Minibinder design against an HTH cro/C1-type domain-containing protein

Target sequence: MGQGTLLFRASLGAVLRAERMRQSMTLRDLSARARVSLGYISEIERGQKEASSELLAALCEALDLPLSSVLRDVSDHVETQELALLPVPGLVERDLRAGDGDVVASAA

Starting binder sequence: DYIDDLLDELHEFLHNILDILAVVIFKYENILEEDPDDEEAKKILKKAKKLYEIFKGDFNFIIYLKKKRQ

Predicted starting complex, target first:
């Protein structure tokens, strides 16, 4: 299973859960509104299942979100996770301390 | 700010409890579909549903408090 596939599943799940929580919706509420199995939503939110394009569209509609907005948030979340996987660079932005920064070769 | 942080933590905590209970309820409903005579599953499901309703009330109250402070 590729690294990008794992990041996508985790990021999509996190974005959907964060938006559901922001709206104070329970899993029961989303399941009823989207007409999607509660267990399946729970597994998608935890990154344990793929969401088909049809299922993703149903969840976005139930959350009253444009698909484009969700995809943008997923892209941002994936980018954040990719940056967190980089080795610690030898530079710090504020103080001249060694051992921290943003320079080292790709290890994401 | 300190009280708002506590309310945010309670909101997330109650949300997580409700999510867990919803999954428990879902799984035990499936168990009872396959074996309607499983008395232990019936007891667990009944308790989980009662707890869900109690925590849902608490969850709604925390949402109310957060909105009142905005």
């Amino acid at each position: 299973m590729g690294q990008g596939t794992l990041l996508f599943r985790a990021s999509l799940g996190a974005v959907l859960r964060a938006e559901r929580m922001r709206q104070s919706m329970t899993l029961r509420d989303l399941s009823a509104r989207a007409r999607v199995s509660l267990g399946y939503i729970s597994e998608i939110e935890r990154g344990q299942k793929e969401a088909s394009s049809e299922l993703l569209a149903a969840l976005c509609e139930a959350l009253d979100l444009p698909l484009s907005s969700v995809l943008r948030d997923v892209s941002d979340h994936v980018e954040t996770q990719e940056l967190a996987l980089l080795p610690v660079p030898g530079l710090v932005e504020r103080d001249l301390r060694a051992g921290d920064g943003d320079v080292v070769a790709s290890a994401a | 700010d300190y009280i708002d942080d506590l309310l945010d933590e309670l909101h997330e905590f109650l949300h997580n409890i409700l999510d867990i209970l919803a999954v428990v309820i879902f799984k035990y409903e499936n168990i009872l579909e396959e074996d309607p005579d499983d008395e232990e599953a019936k007891k667990i499901l009944k308790k989980a549903k009662k707890l869900y309703e109690i925590f849902k009330g608490d969850f709604n109250f925390i949402i109310y408090l957060k909105k009142k402070r905005q």

All structures here are computer models, and every effect on binding is predicted from them rather than measured.

Round 1. L10I+H15I changes the binder's first helix. Leu10 has no steady target contact, while His15 hydrogen-bonds to the target's Arg20 and Met25 backbone and packs against its Met21 and Ser24. Predicted binding improves, and both mutations are carried forward. Ile10 stays clear of the target, Ile15 packs against target Met21 and Thr26, and binder Asp19 gains a hydrogen bond to the target's Leu27 backbone. A nonpolar side chain may suit the surface around Met21, though neither mutation is tested alone.

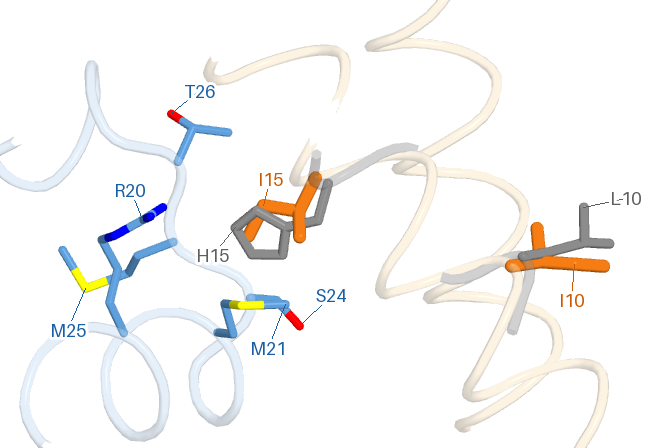
L10I+H15I beside target Arg20, Met21, Ser24, Met25 and Thr26, with old side chains gray, new ones orange and target residues blue. Dashes in these pictures mark polar contacts in a single prediction; the description keeps to bonds found in a majority of the models.

Round 2. Y52F+E53L changes the second helix, where Tyr52 packs against target Arg28 and Glu53 only grazes it. Set against the best design so far, the variant's predicted binding is far inferior, and it is dropped. Phe52 still packs against that arginine and Leu53 has no steady contact. So small a change in contacts explains little, but removing a hydroxyl and a negative charge near an arginine may be costly.

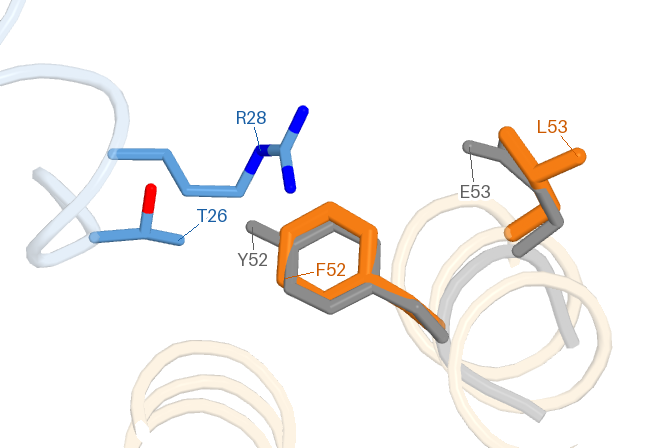
Y52F+E53L beside target Thr26 and Arg28.

Round 3. I15Q+A22D replaces Ile15, which rests on target Met21 and Thr26, and Ala22, which rests on target Leu38. The variant is predicted to associate about as readily as the best design so far, and is not kept. Gln15 packs against target Met21 and hydrogen-bonds to the Met25 backbone. Asp22 forms a salt bridge with target Arg28 and hydrogen-bonds to the backbone there and at Leu27, while binder Asp19 loses its own bond to that Leu27 backbone. The gains and losses may cancel.

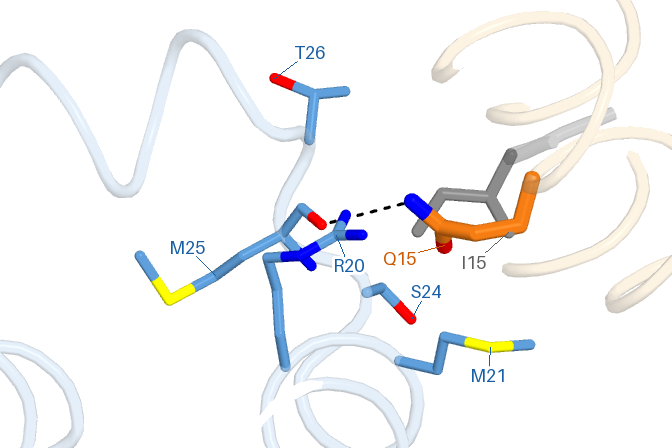
I15Q beside target Arg20, Met21, Ser24, Met25 and Thr26.

Round 4. I10L+D35N restores the binder's original Leu10 and removes a charge from its loop. Neither old residue has a steady target contact. Binding is predicted to improve, and this becomes the best design so far. The new residues also stay clear of the target, but binder Ala22 now packs against target Arg28 and binder Tyr52 hydrogen-bonds to target Thr26. The effect is presumably indirect, perhaps through how the helices settle.

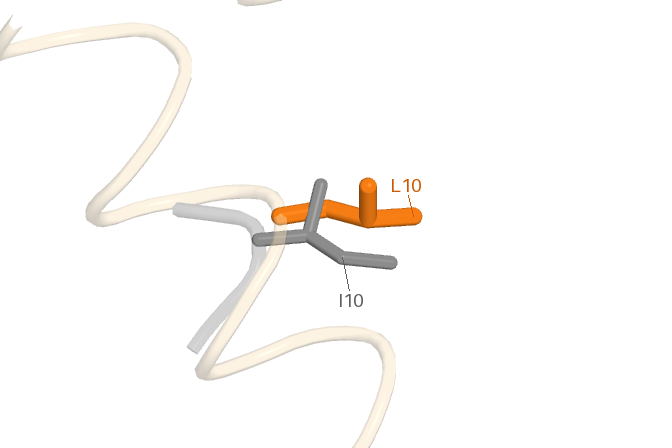
I10L, with no target residue close enough to be drawn.

Round 5. A22F+F26S swaps a small side chain for a large one and the reverse. Ala22 packs against target Arg28 and Leu38, and Phe26 against target Leu38 and Gly39. Predicted binding is far inferior to that of the best design so far, and the pair is discarded. The model cannot place the binder with confidence. A ring at position 22 may crowd the interface, and serine may leave the nonpolar patch at target Leu38 uncovered.

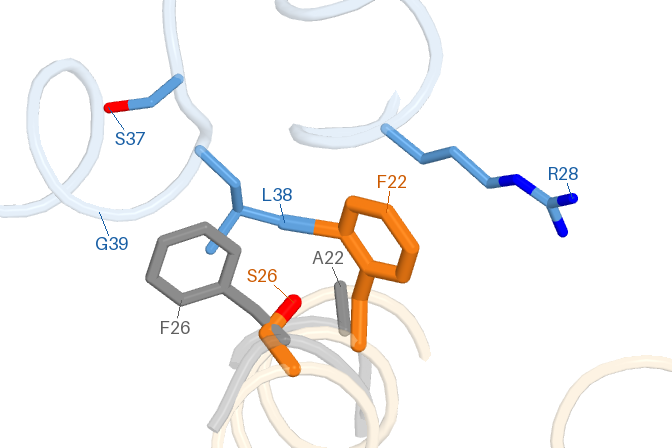
A22F+F26S beside target Arg28, Ser37, Leu38 and Gly39.

Round 6. V23D+Y52F+E53R alters both helices. Val23 lightly brushes target Leu27, Leu38 and Ser42, Tyr52 bonds to target Thr26 and packs against Arg28, and Glu53 grazes that same arginine. The variant is predicted to associate far less readily and is rejected. No reliable pose emerges, and any of the mutations could be responsible: Asp23 would put a charge beside leucines, Phe52 lacks the hydrogen-bonding hydroxyl, and Arg53 would bring like charges together.

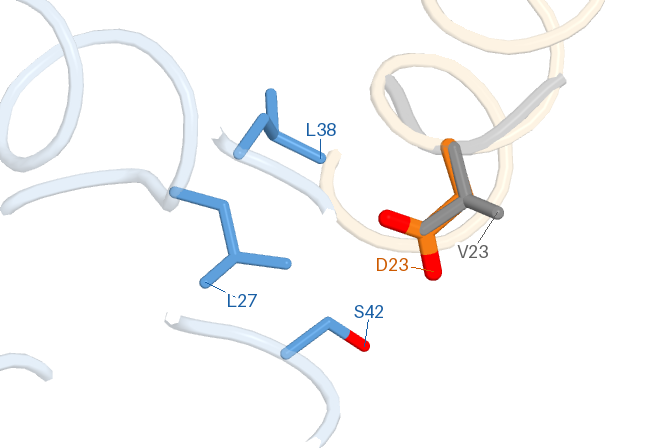
V23D, laid onto the earlier design's pose, beside target Leu27, Leu38 and Ser42.

Round 7. I15N+D19E replaces Ile15, which packs against target Met21, Ser24 and Thr26, and Asp19, which forms salt bridges with target Arg17 and Arg20 and bonds to the Leu27 backbone. Predicted binding suffers badly, so neither is kept. Asn15 bonds to target Arg20 but packs only against Met21. Glu19 keeps the salt bridges, loses the backbone bond and lies near the like charge of target Glu45. Other contacts shift too, including loss of binder Lys56's salt bridge with target Asp29. Glutamate may be too long for this site, and asparagine may cover less surface than isoleucine.

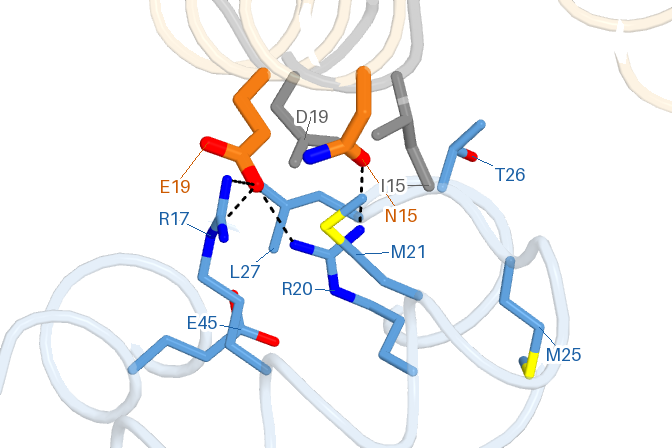
I15N+D19E beside target Arg17, Arg20, Met21, Met25, Thr26, Leu27 and Glu45.

Round 8. L18F+F26R changes Leu18, which lies against target Thr26, and Phe26, which covers target Leu38 and Gly39. Against the best design so far, computed binding is far inferior, and the variant is set aside. Its placement is too uncertain to read contacts from. A charged arginine is probably a poor substitute for a flat ring on that patch, and Phe18 may be too bulky.

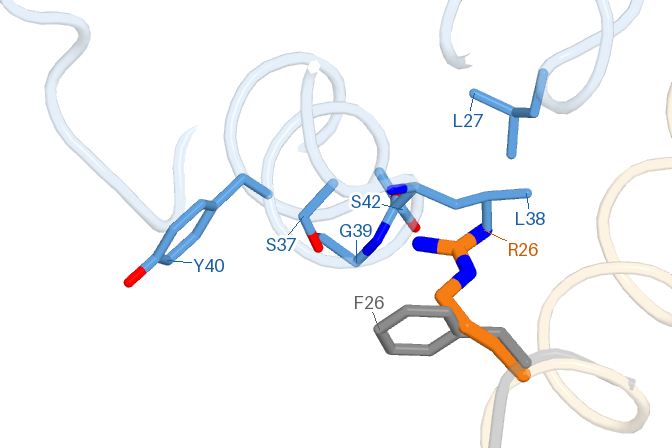
F26R, laid onto the earlier design's pose, beside target Leu27, Ser37, Leu38, Gly39, Tyr40 and Ser42.

Round 9. I15Q+N16P replaces Ile15, packed against target Met21, Ser24 and Thr26, and Asn16, hydrogen-bonded to target Arg17. The variant is expected to associate far less readily and is dropped. Gln15 makes the same contacts as in round 3, while Pro16 has no steady contact. Proline is the likelier cause, since it gives up the bond to the arginine and tends to disrupt a helix.

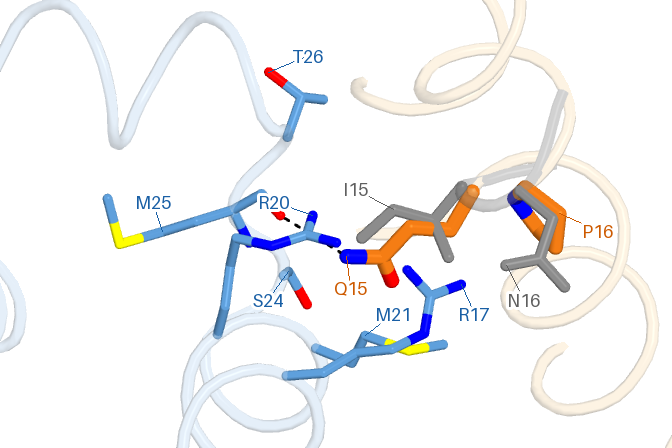
I15Q+N16P beside target Arg17, Arg20, Met21, Ser24, Met25 and Thr26.

Round 10. V23L+Y52Q+K56Q changes Val23, at the fringe of target Leu27, Leu38 and Ser42, Tyr52, in contact with target Thr26 and Arg28, and Lys56, paired with target Asp29. Predicted binding suffers greatly, and none is retained. Leu23 now packs against target Leu27 and Ser42, but the glutamines only graze target Arg28, and binder Ala22 no longer packs against it. Losing the second helix's contacts probably outweighs any added packing.

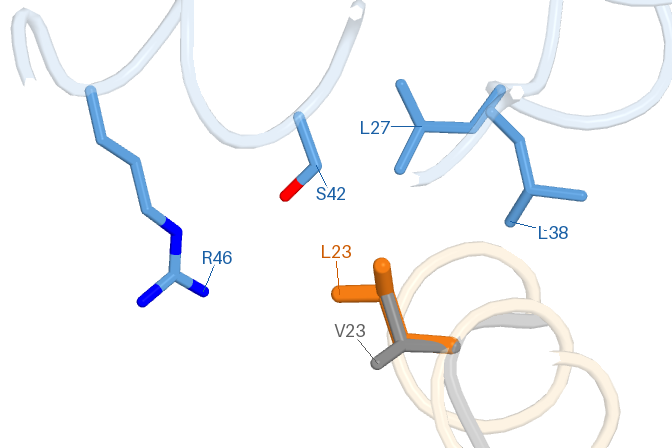
V23L beside target Leu27, Leu38, Ser42 and Arg46.

Round 11. D19E+E53Y lengthens Asp19, which engages target Arg17, Arg20 and Leu27, and replaces Glu53, at the edge of target Arg28. Modelled binding is far inferior to that of the best design so far, which stands. No trustworthy pose is found. The result fits the idea from round 7 that position 19 needs the shorter acid, though losing the charge at 53 may also matter.

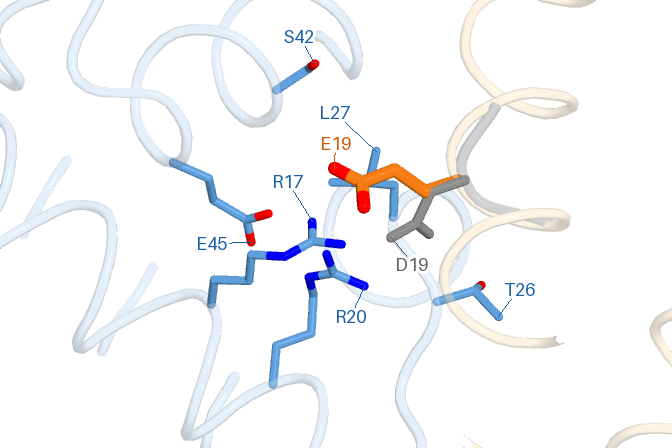
D19E, laid onto the earlier design's pose, beside target Arg17, Arg20, Thr26, Leu27, Ser42 and Glu45.

Round 12. D19Y+I63L replaces the same Asp19, salt-bridged to target Arg17 and Arg20, along with Ile63, which packs against target Ser24. The variant is predicted to associate far less readily and is not adopted. The model settles on no clear binding position. Tyrosine is bulky and cannot form those salt bridges, making it a likelier cause than the conservative leucine.

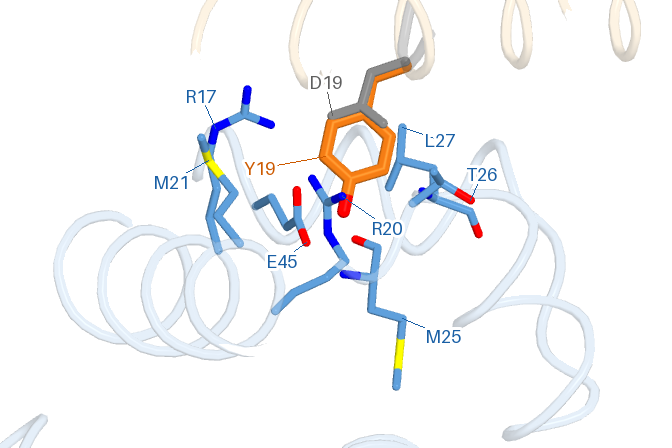
D19Y, laid onto the earlier design's pose, beside target Arg17, Arg20, Met21, Met25, Thr26, Leu27 and Glu45.

Round 13. N16Q+Y52W enlarges Asn16, which bonds to target Arg17, and Tyr52, which bonds to target Thr26 and packs against Arg28. Predicted binding suffers, and the pair is left behind. Gln16 only skims target Arg17 and Met21. Trp52 packs against target Thr26 and Arg28 without a hydrogen bond, and binder Lys56 loses its salt bridge with target Asp29. The larger side chains seem to miss the geometry these polar contacts need.

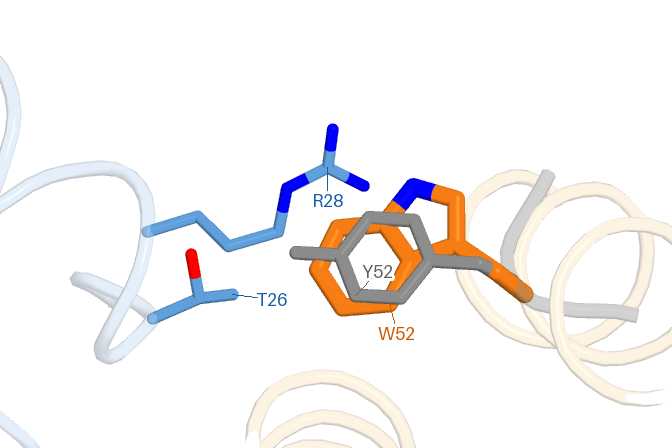
Y52W beside target Thr26 and Arg28.

Round 14. H11M+N16Q+Y52Q replaces His11, Asn16 and Tyr52, which hydrogen-bond to target Ser24, Arg17 and Thr26 respectively. Beside the best design so far, predicted binding is far inferior, and the variant is discarded. The pose is uncertain. Those bonds may all be lost, since methionine is a poor hydrogen-bonding partner and glutamine failed to keep them at 16 and 52 in earlier rounds.

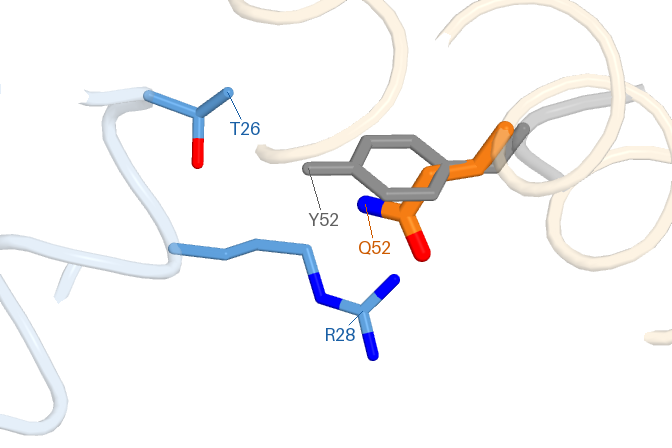
Y52Q, laid onto the earlier design's pose, beside target Thr26 and Arg28.

Round 15. F26K+E53K puts lysines in place of Phe26, which lies on target Leu38 and Gly39, and Glu53, which brushes target Arg28. The variant is computed to associate far less readily and is rejected. It cannot be placed reliably. Lysine probably covers the nonpolar patch poorly, and at 53 it may be repelled by the arginine.

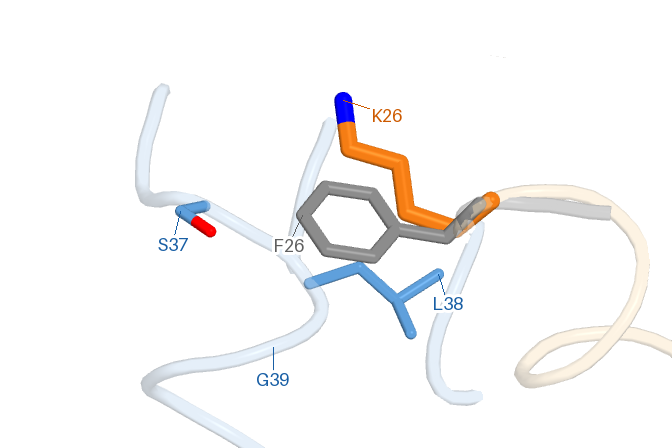
F26K, laid onto the earlier design's pose, beside target Ser37, Leu38 and Gly39.

Round 16. E12D+V24A+K56R changes Glu12, which packs against target Met21, Val24, which has no steady target contact, and Lys56, paired with target Asp29. Predicted binding improves, and all three are kept. Asp12 retains its packing and Ala24 stays clear of the target. Arg56 keeps the salt bridge and adds a hydrogen bond to target Thr26, which binder Tyr52 no longer bonds to. Binder Ile15 and Phe59 gain packing against target Met25 and Thr26 respectively, while binder Ala22 loses it against target Arg28. Arginine's broad charged tip plausibly helps by reaching both partners, but its effect is not isolated.

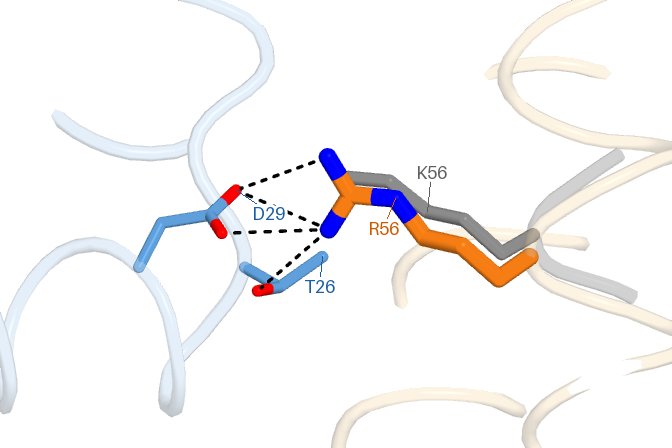
K56R beside target Thr26 and Asp29.

The best design overall is that of round 16, H15I+D35N+E12D+V24A+K56R relative to the start. It has a confidently modelled interface and far better predicted binding than the starting binder.

Final binder sequence: DYIDDLLDELHDFLINILDILAVAIFKYENILEENPDDEEAKKILKKAKKLYEIFRGDFNFIIYLKKKRQ

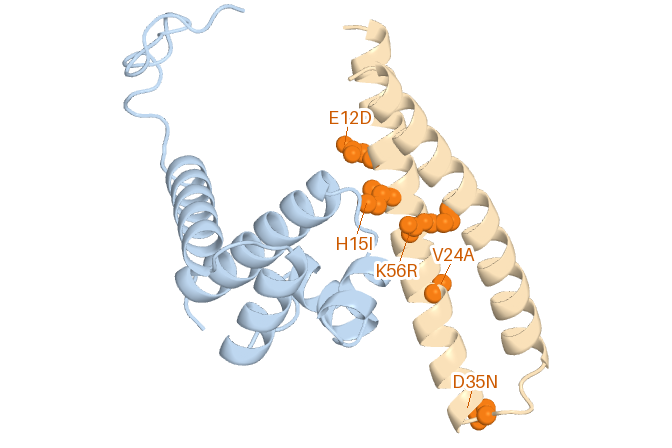
The whole final complex, with the target pale blue, the binder pale orange and side chains that differ from the start as orange spheres.

Every round combines mutations, so preferences at single positions are inferences. On the binder's first helix, the predictions favor a short acid at 19 facing target Arg20 and the Leu27 backbone, Asn16 bonding to target Arg17, and His11 bonding to target Ser24. They favor nonpolar Ile15 and Leu18 along the target's Met21 to Thr26 stretch, and a small residue at 22 with Phe26 over target Leu38. On the second helix, they favor Tyr52 against target Arg28 with Glu53 nearby, a positive side chain at 56 for target Asp29, preferably arginine, and nonpolar Phe59 and Ile63 against target Ser24.

The predictions disfavor variants that lengthen or neutralize Asp19, put proline or glutamine at 16, make position 26 polar or charged, replace Tyr52, or remove the negative charge at 53.